# Fitting a nanobody to a DjlA N-terminal domain protein

A surface that mixes charged side chains, hydrophobic groups and exposed backbone poses a chemical problem: a binder must cover the nonpolar parts without leaving buried polar groups unpaired. The target here, a co-chaperone DjlA N-terminal domain-containing protein from Pseudomonadota, presented such a site across its helices and loops. All structures and binding effects were computed rather than measured, so they may be mistaken.

Target sequence: MGEEVITLDTRLVMAASLIYMSSIDGTIAQQEWGQLKTVVGGDDDLLEAGLDYVRDTPLDKFLADAPALLNRDQRKCILLNVYDSLLSDGTIEPEEESLFDKFLEKFEFTRESIKNELDALFVKNNTKVIGI

Starting nanobody: QVQLQESGGGVVGPGGSLRLACAFSGRGADRALLAWFRQTPGEERDFVAAIESDGSSTSYGDFVEGRFTITRDNAKNTVNLQMNFLKPEDTADYYCAAFEEINENLFLEYWGQGTQVTVSS

Predicted structure:
Amino acid sequence: MGEEVITLDTRLVMAASLIYMSSIDGTIAQQEWGQLKTVVGGDDDLLEAGLDYVRDTPLDKFLADAPALLNRDQRKCILLNVYDSLLSDGTIEPEEESLFDKFLEKFEFTRESIKNELDALFVKNNTKVIGI
Amino acid sequence: QVQLQESGGGVVGPGGSLRLACAFSGRGADRALLAWFRQTPGEERDFVAAIESDGSSTSYGDFVEGRFTITRDNAKNTVNLQMNFLKPEDTADYYCAAFEEINENLFLEYWGQGTQVTVSS
Repeated sequence: MGEEVITLDTRLVMAASLIYMSSIDGTIAQQEWGQLKTVVGGDDDLLEAGLDYVRDTPLDKFLADAPALLNRDQRKCILLNVYDSLLSDGTIEPEEESLFDKFLEKFEFTRESIKNELDALFVKNNTKVIGI
Repeated sequence: QVQLQESGGGVVGPGGSLRLACAFSGRGADRALLAWFRQTPGEERDFVAAIESDGSSTSYGDFVEGRFTITRDNAKNTVNLQMNFLKPEDTADYYCAAFEEINENLFLEYWGQGTQVTVSS
């Protein structure tokens, strides 16, 4: 019988990116996990595969391996979804901002190069202006 | 994902006993540390008791003072809290929690919906 091996691919890069970012303080709370599930369209199997990957893979190895699997549109899509998840979860902490900068560098973006998109995410998530 | 459902809460007189149960299930539950916490309105959750995945080690909050016992049955997928010599200050919502270790740097944290314990004066 063949043995199943977790191979990094475009979809798994999205799930792992979300997990690494959410786990920066060492714990993913049940509420945070639910938010990640929404980002991946309710694909529980993809998130479980992401946990399996993260279990055995240090962040630096992930960041070294992941970009080669993605074209530029895919890199930007993942970066924006990761940042959006941080904004929807509340105020972004300095260590989360620092880790996001590391993602940007490895994916060959700068904050300036994606500023308009980040500004739009801030506006989208600022629901307090509506009273929510 | 780990799912937790508490039961066994109720009303009891001072000095009485209650046994809380928590049914656990889902991927990772067999590796999770299981715990009980309690919360009174307007306060943060207080640690009550914890038991490691293989049942080999337990710990208790200082206020327990030997009155409560946590046990775990992995064959039945339950964790129980036997509460003896209950006092009015034990009145609270009691929550089952699970902490699944993914690796040395990452845990997943899960909570049940809670069960009310009231110790009438």

Residues are numbered sequentially along each chain, not by an antibody scheme. In the starting model, the binder's CDR3 loop ran alongside target Gly26 to Gln30, pairing backbone with backbone through Phe107 and Glu109. Binder Ile102 and Leu108 lay against target Leu51, while Arg27 in CDR1 met target Glu48 and Asp52. Each round modified the reference, the best design up to that point, and was compared with it.

## Round 1: R27K

R27K scored below the reference and was discarded. Binder Arg27 had formed salt bridges with target Glu48 and Asp52, whereas the lysine variant could not be placed reliably. Positive charge alone was apparently insufficient, and the shape of the hydrogen-bonding group may have mattered.

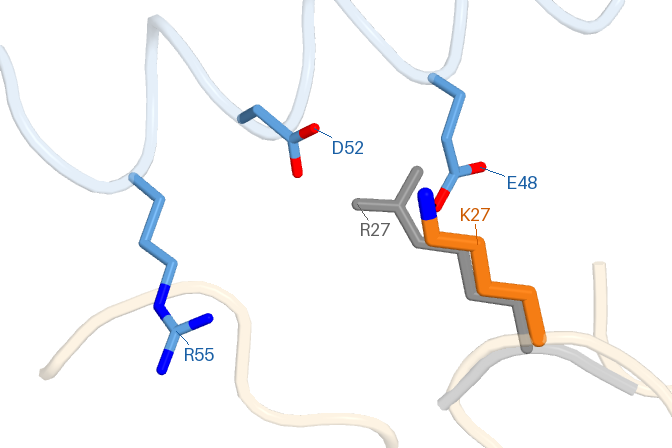
R27K, with the old side chain in gray, the new one in orange, and target Glu48, Asp52 and Arg55 in blue. Throughout, dashed lines are the polar contacts of just the one model drawn; only those that persist from model to model count as bonds in the text.

## Round 2: N105I

N105I was computed to be unfavorable. Asn105 in CDR3 had only grazed target Gly26, and the isoleucine variant gave no dependable binding geometry. So faint an original contact did not explain the decline.

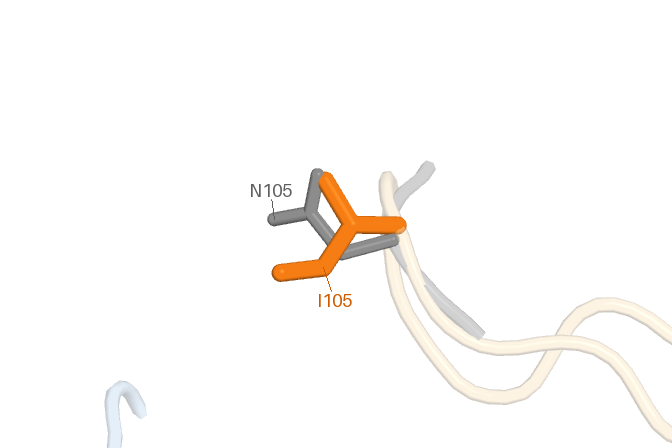
N105I, with no target residue near enough to be drawn.

## Round 3: G28W

G28W scored about level with the reference and was not kept. Neither glycine nor tryptophan at this CDR1 position made lasting contact with the target. Elsewhere, binder Asn103 gained a hydrogen bond to the target Arg55 backbone, perhaps offsetting losses that included binder Arg27's salt bridge to Asp52.

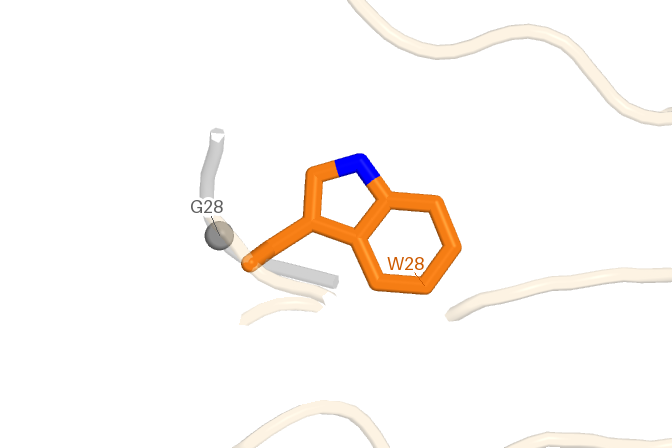
G28W, with no target residue within drawing range.

## Round 4: L108F and Y110M

Together, L108F and Y110M scored below the reference. Binder Leu108 had rested against target Ile28 and Leu51, while Tyr110 had brushed Gln30. The variant's placement was uncertain. A rigid ring may have fitted poorly in leucine's space, but neither substitution was tested alone.

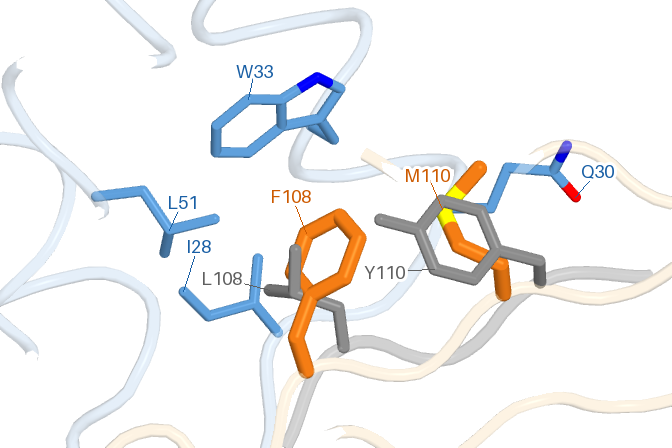
L108F and Y110M beside target Ile28, Gln30, Trp33 and Leu51.

## Round 5: R27K and N103L

Combining R27K with N103L was computed to be unfavorable. Binder Asn103 had hydrogen-bonded to the backbone of target Val54, which a leucine side chain cannot do. However, no reliable arrangement emerged, and R27K had already scored lower alone, so leucine's own effect remained unknown.

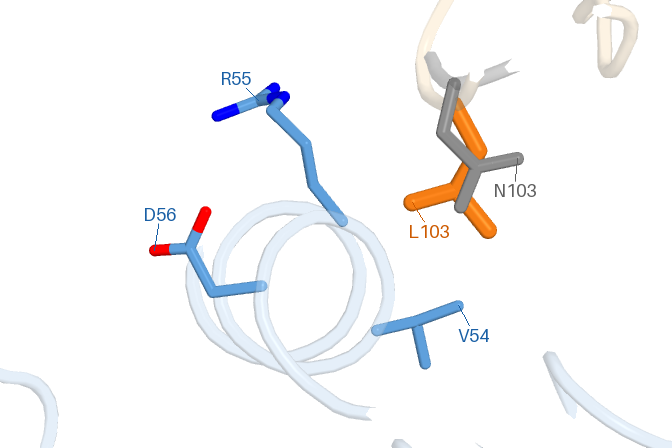
N103L near target Val54, Arg55 and Asp56.

## Round 6: R31Q and I102Q

The pair R31Q and I102Q scored below the reference, which was still the starting design. Binder Arg31 had sat near the similarly charged target Arg55, and Ile102 had leaned on Leu51 and Arg55. The new contacts could not be assigned with confidence. Losing a hydrophobic side chain may have outweighed any relief of repulsion.

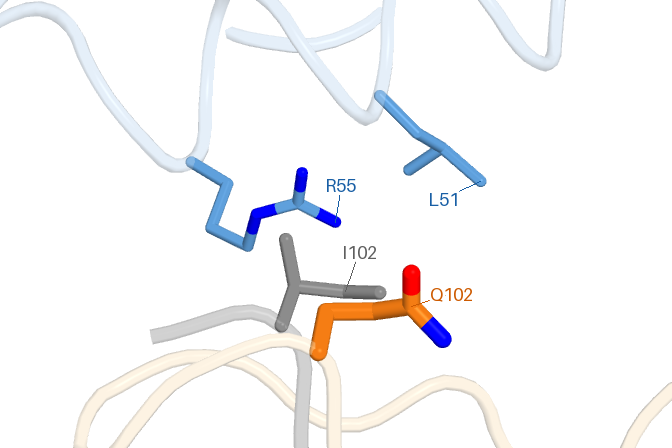
I102Q with target Leu51 and Arg55.

## Round 7: Y110F

Y110F was computed to be favorable and entered the reference. Removing the hydroxyl left this CDR3 ring in marginal contact with target Gln30, as before. Binder Asn103 gained a hydrogen bond to the target Arg55 backbone, and binder Gln1 now bonded to Glu48 through its own backbone. The gain belonged to this substitution, although its local contacts offered no clear reason.

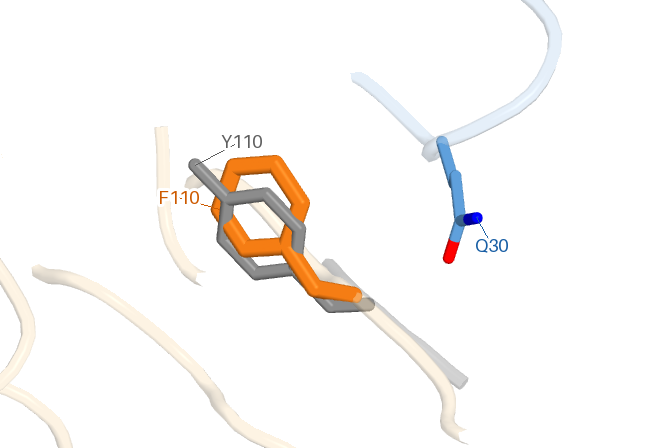
Y110F next to target Gln30.

## Round 8: N103Q and L106S

With N103Q and L106S, the design scored above the reference and replaced it. Binder Asn103 had hydrogen-bonded to the backbone of target Val54 and Arg55. Glutamine, longer by a methylene group, bonded to that of Val54 and Thr57 and lay against Val54. Binder Leu106 had covered target Ser23, Thr27 and Ile28, whereas the small serine sat against Gly26.

Nearby binder residues changed partners: Ile102 traded its packing against Arg55 for Ile28, and Leu108 traded Leu51 for Trp33. Longer reach, repacking or both could have accounted for the gain.

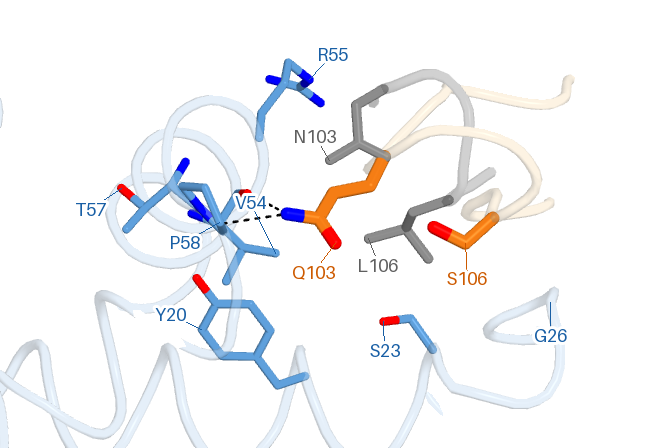
N103Q and L106S among target residues including Ser23, Gly26, Val54, Arg55 and Thr57.

## Round 9: S106N and E109L

S106N with E109L scored far below the reference. Binder Asn106 exchanged serine's contact with target Gly26 for a hydrogen bond to the Ser23 backbone. Binder Leu109 preserved the backbone pairing with Ile28 and Gln30 and the contact with Thr27, but lost Ala29. These modest changes did not readily explain so large a drop.

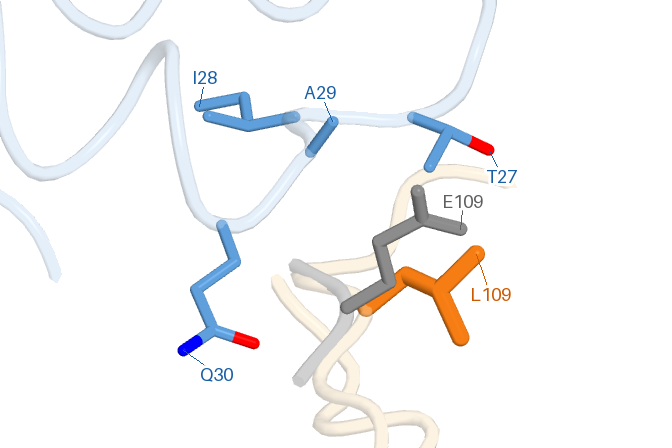
E109L alongside target Thr27, Ile28, Ala29 and Gln30.

## Round 10: R31W and F110Y

R31W and the reversion F110Y were computed to be unfavorable together. Binder Arg31 had lain against target Arg55 despite their like charges, while tryptophan found no steady partner. Binder Phe110 by now rested on Gln30 and Trp33, but tyrosine merely skimmed Gln30. This agreed with round 7, although either loss could have contributed.

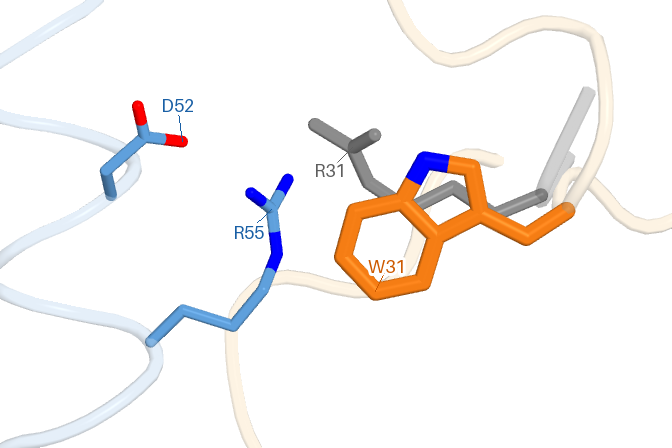
R31W with target Asp52 and Arg55.

## Round 11: R27H and E101P

The variant carrying R27H and E101P scored above the reference, and both substitutions were carried forward. Binder His27 kept arginine's contact with target Glu48 and replaced the salt bridge to Asp52 with a hydrogen bond. In CDR3, Pro101 gave up glutamate's backbone hydrogen bond to target Arg55 and touched it only lightly. Proline restricts backbone motion and may have steadied the loop, but its effect was not separated from histidine's.

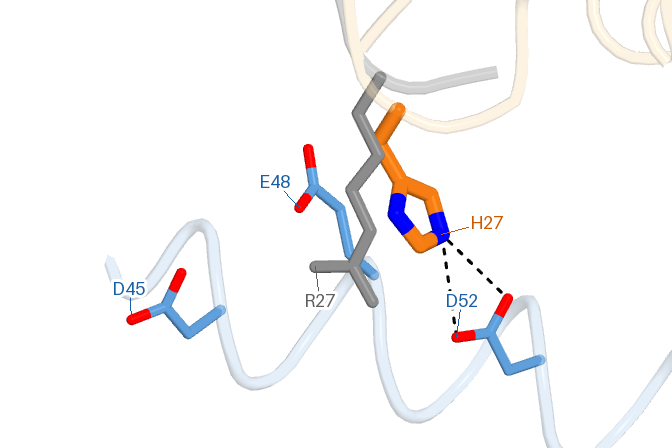
R27H near target Asp45, Glu48 and Asp52.

## Round 12: E100I and F110Q

E100I with F110Q was computed to be roughly neutral, so the reference stood. Binder Glu100's faint contacts with target Leu51 and Arg55 disappeared with isoleucine, and Gln110 met Gln30 and Trp33 more loosely than phenylalanine had. A ring at 110 therefore seemed dispensable, unless Ile100 compensated for its loss.

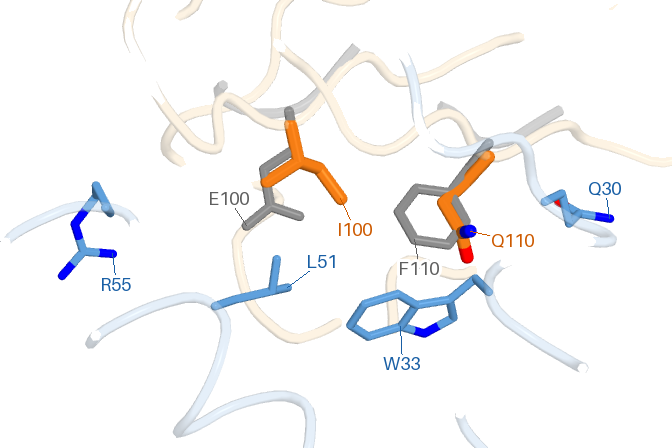
F110Q and E100I with target Gln30, Trp33, Leu51 and Arg55.

## Round 13: I102W

I102W was computed to be strongly unfavorable. Binder Ile102 had fitted against target Ile28 and Leu51. Tryptophan reached Ile19, Leu51, Val54 and Arg55, but left Ile28. Meanwhile, target Gly26 lost its contact with binder Ser106 and its backbone hydrogen bond with Phe107, and binder Gln1 lost a hydrogen bond to target Lys37. The bulky indole probably made room for itself by displacing the neighboring loop.

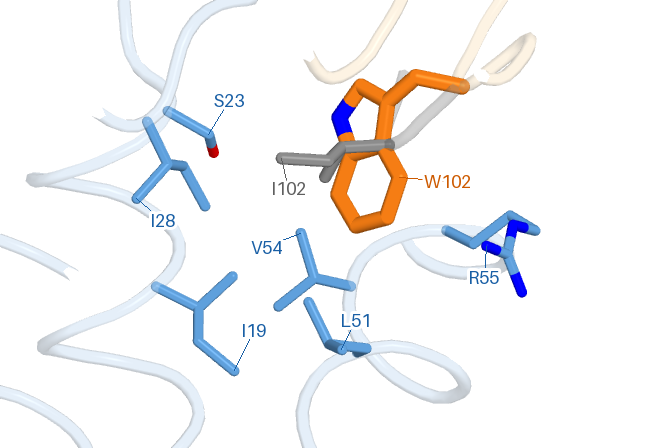
I102W among target Ile19, Ser23, Ile28, Leu51, Val54 and Arg55.

## Round 14: E100M and E109V

Introducing E100M and E109V gave a design that scored below the reference. Binder Met100 only brushed target Leu51. Val109 kept the backbone pairing but lost target Ala29, while binder Ile102 gained contact with Ser23. The parallel with round 9 suggested that glutamate suited position 109 better than a branched hydrophobic residue, though both tests included another substitution.

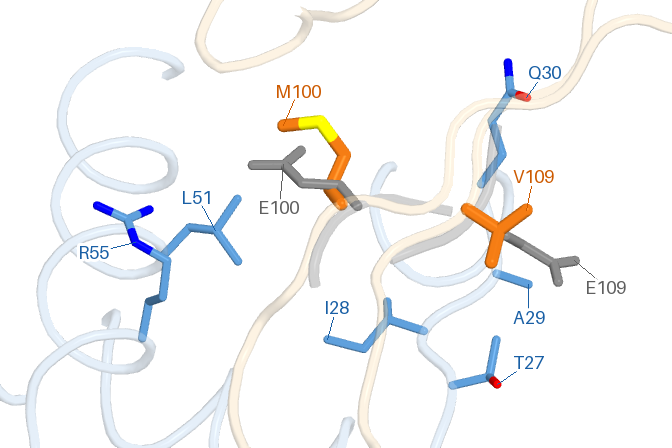
E109V and E100M with target Thr27 to Gln30, Leu51 and Arg55.

## Round 15: H27R and R31D

H27R with R31D was computed to be unfavorable and was not adopted. Binder Arg27 replaced histidine's hydrogen bond with salt bridges to target Glu48 and Asp52. In the reference, binder Arg31 had formed its own salt bridge to Asp52 and lain against Arg55, but aspartate held neither contact. A short acidic side chain plausibly suited the neighborhood of Asp52 poorly, although removing histidine may also have mattered.

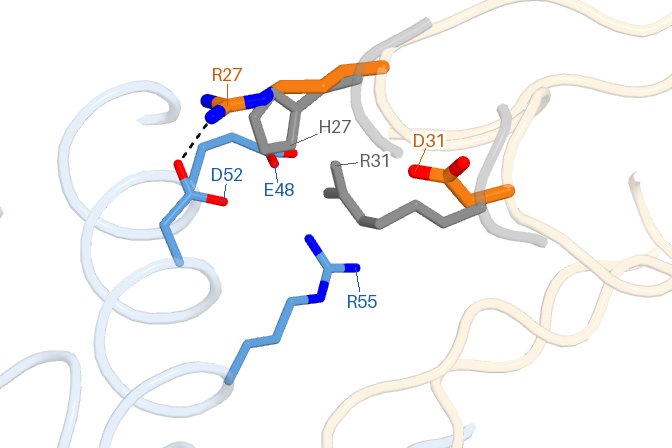
H27R and R31D with target Glu48, Asp52 and Arg55.

## The final design

The best design was the reference established in round 11, carrying R27H, E101P, N103Q, L106S and Y110F. It scored far above the start, and its interface was predicted with moderate confidence.

Final nanobody: QVQLQESGGGVVGPGGSLRLACAFSGHGADRALLAWFRQTPGEERDFVAAIESDGSSTSYGDFVEGRFTITRDNAKNTVNLQMNFLKPEDTADYYCAAFEPIQENSFLEFWGQGTQVTVSS

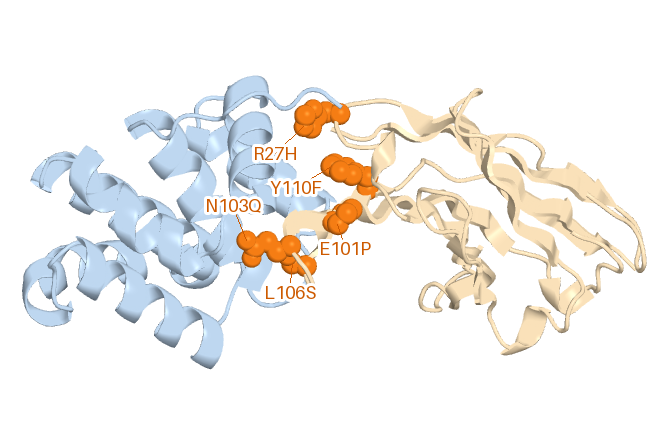
The final complex, with the target in pale blue, the binder in pale orange and the side chains that differ from the start as orange spheres.

## What the target wanted from a binder

The predictions favored a binder whose backbone followed target Gly26 to Gln30, hydrogen-bonding through Phe107, Glu109 and framework Trp111. Beside this pairing, the medium-sized aliphatic residues Ile102 and Leu108 covered target Ile28, Trp33 and Leu51. Phenylalanine was preferred to tyrosine at binder position 110.

Other preferences emerged only in pairs. A long amide at 103, reaching the target backbone at Val54 and Thr57, came with a small serine at 106. Histidine at 27 came with proline at 101, and in the final model binder His27 and Arg31 both engaged target Asp52.

The predictions argued most clearly against tryptophan at 102, and also against lysine at 27 and isoleucine at 105. Replacing Arg31 or making position 109 hydrophobic was disfavored in every combination tried. Added bulk was best avoided wherever it threatened the backbone pairing.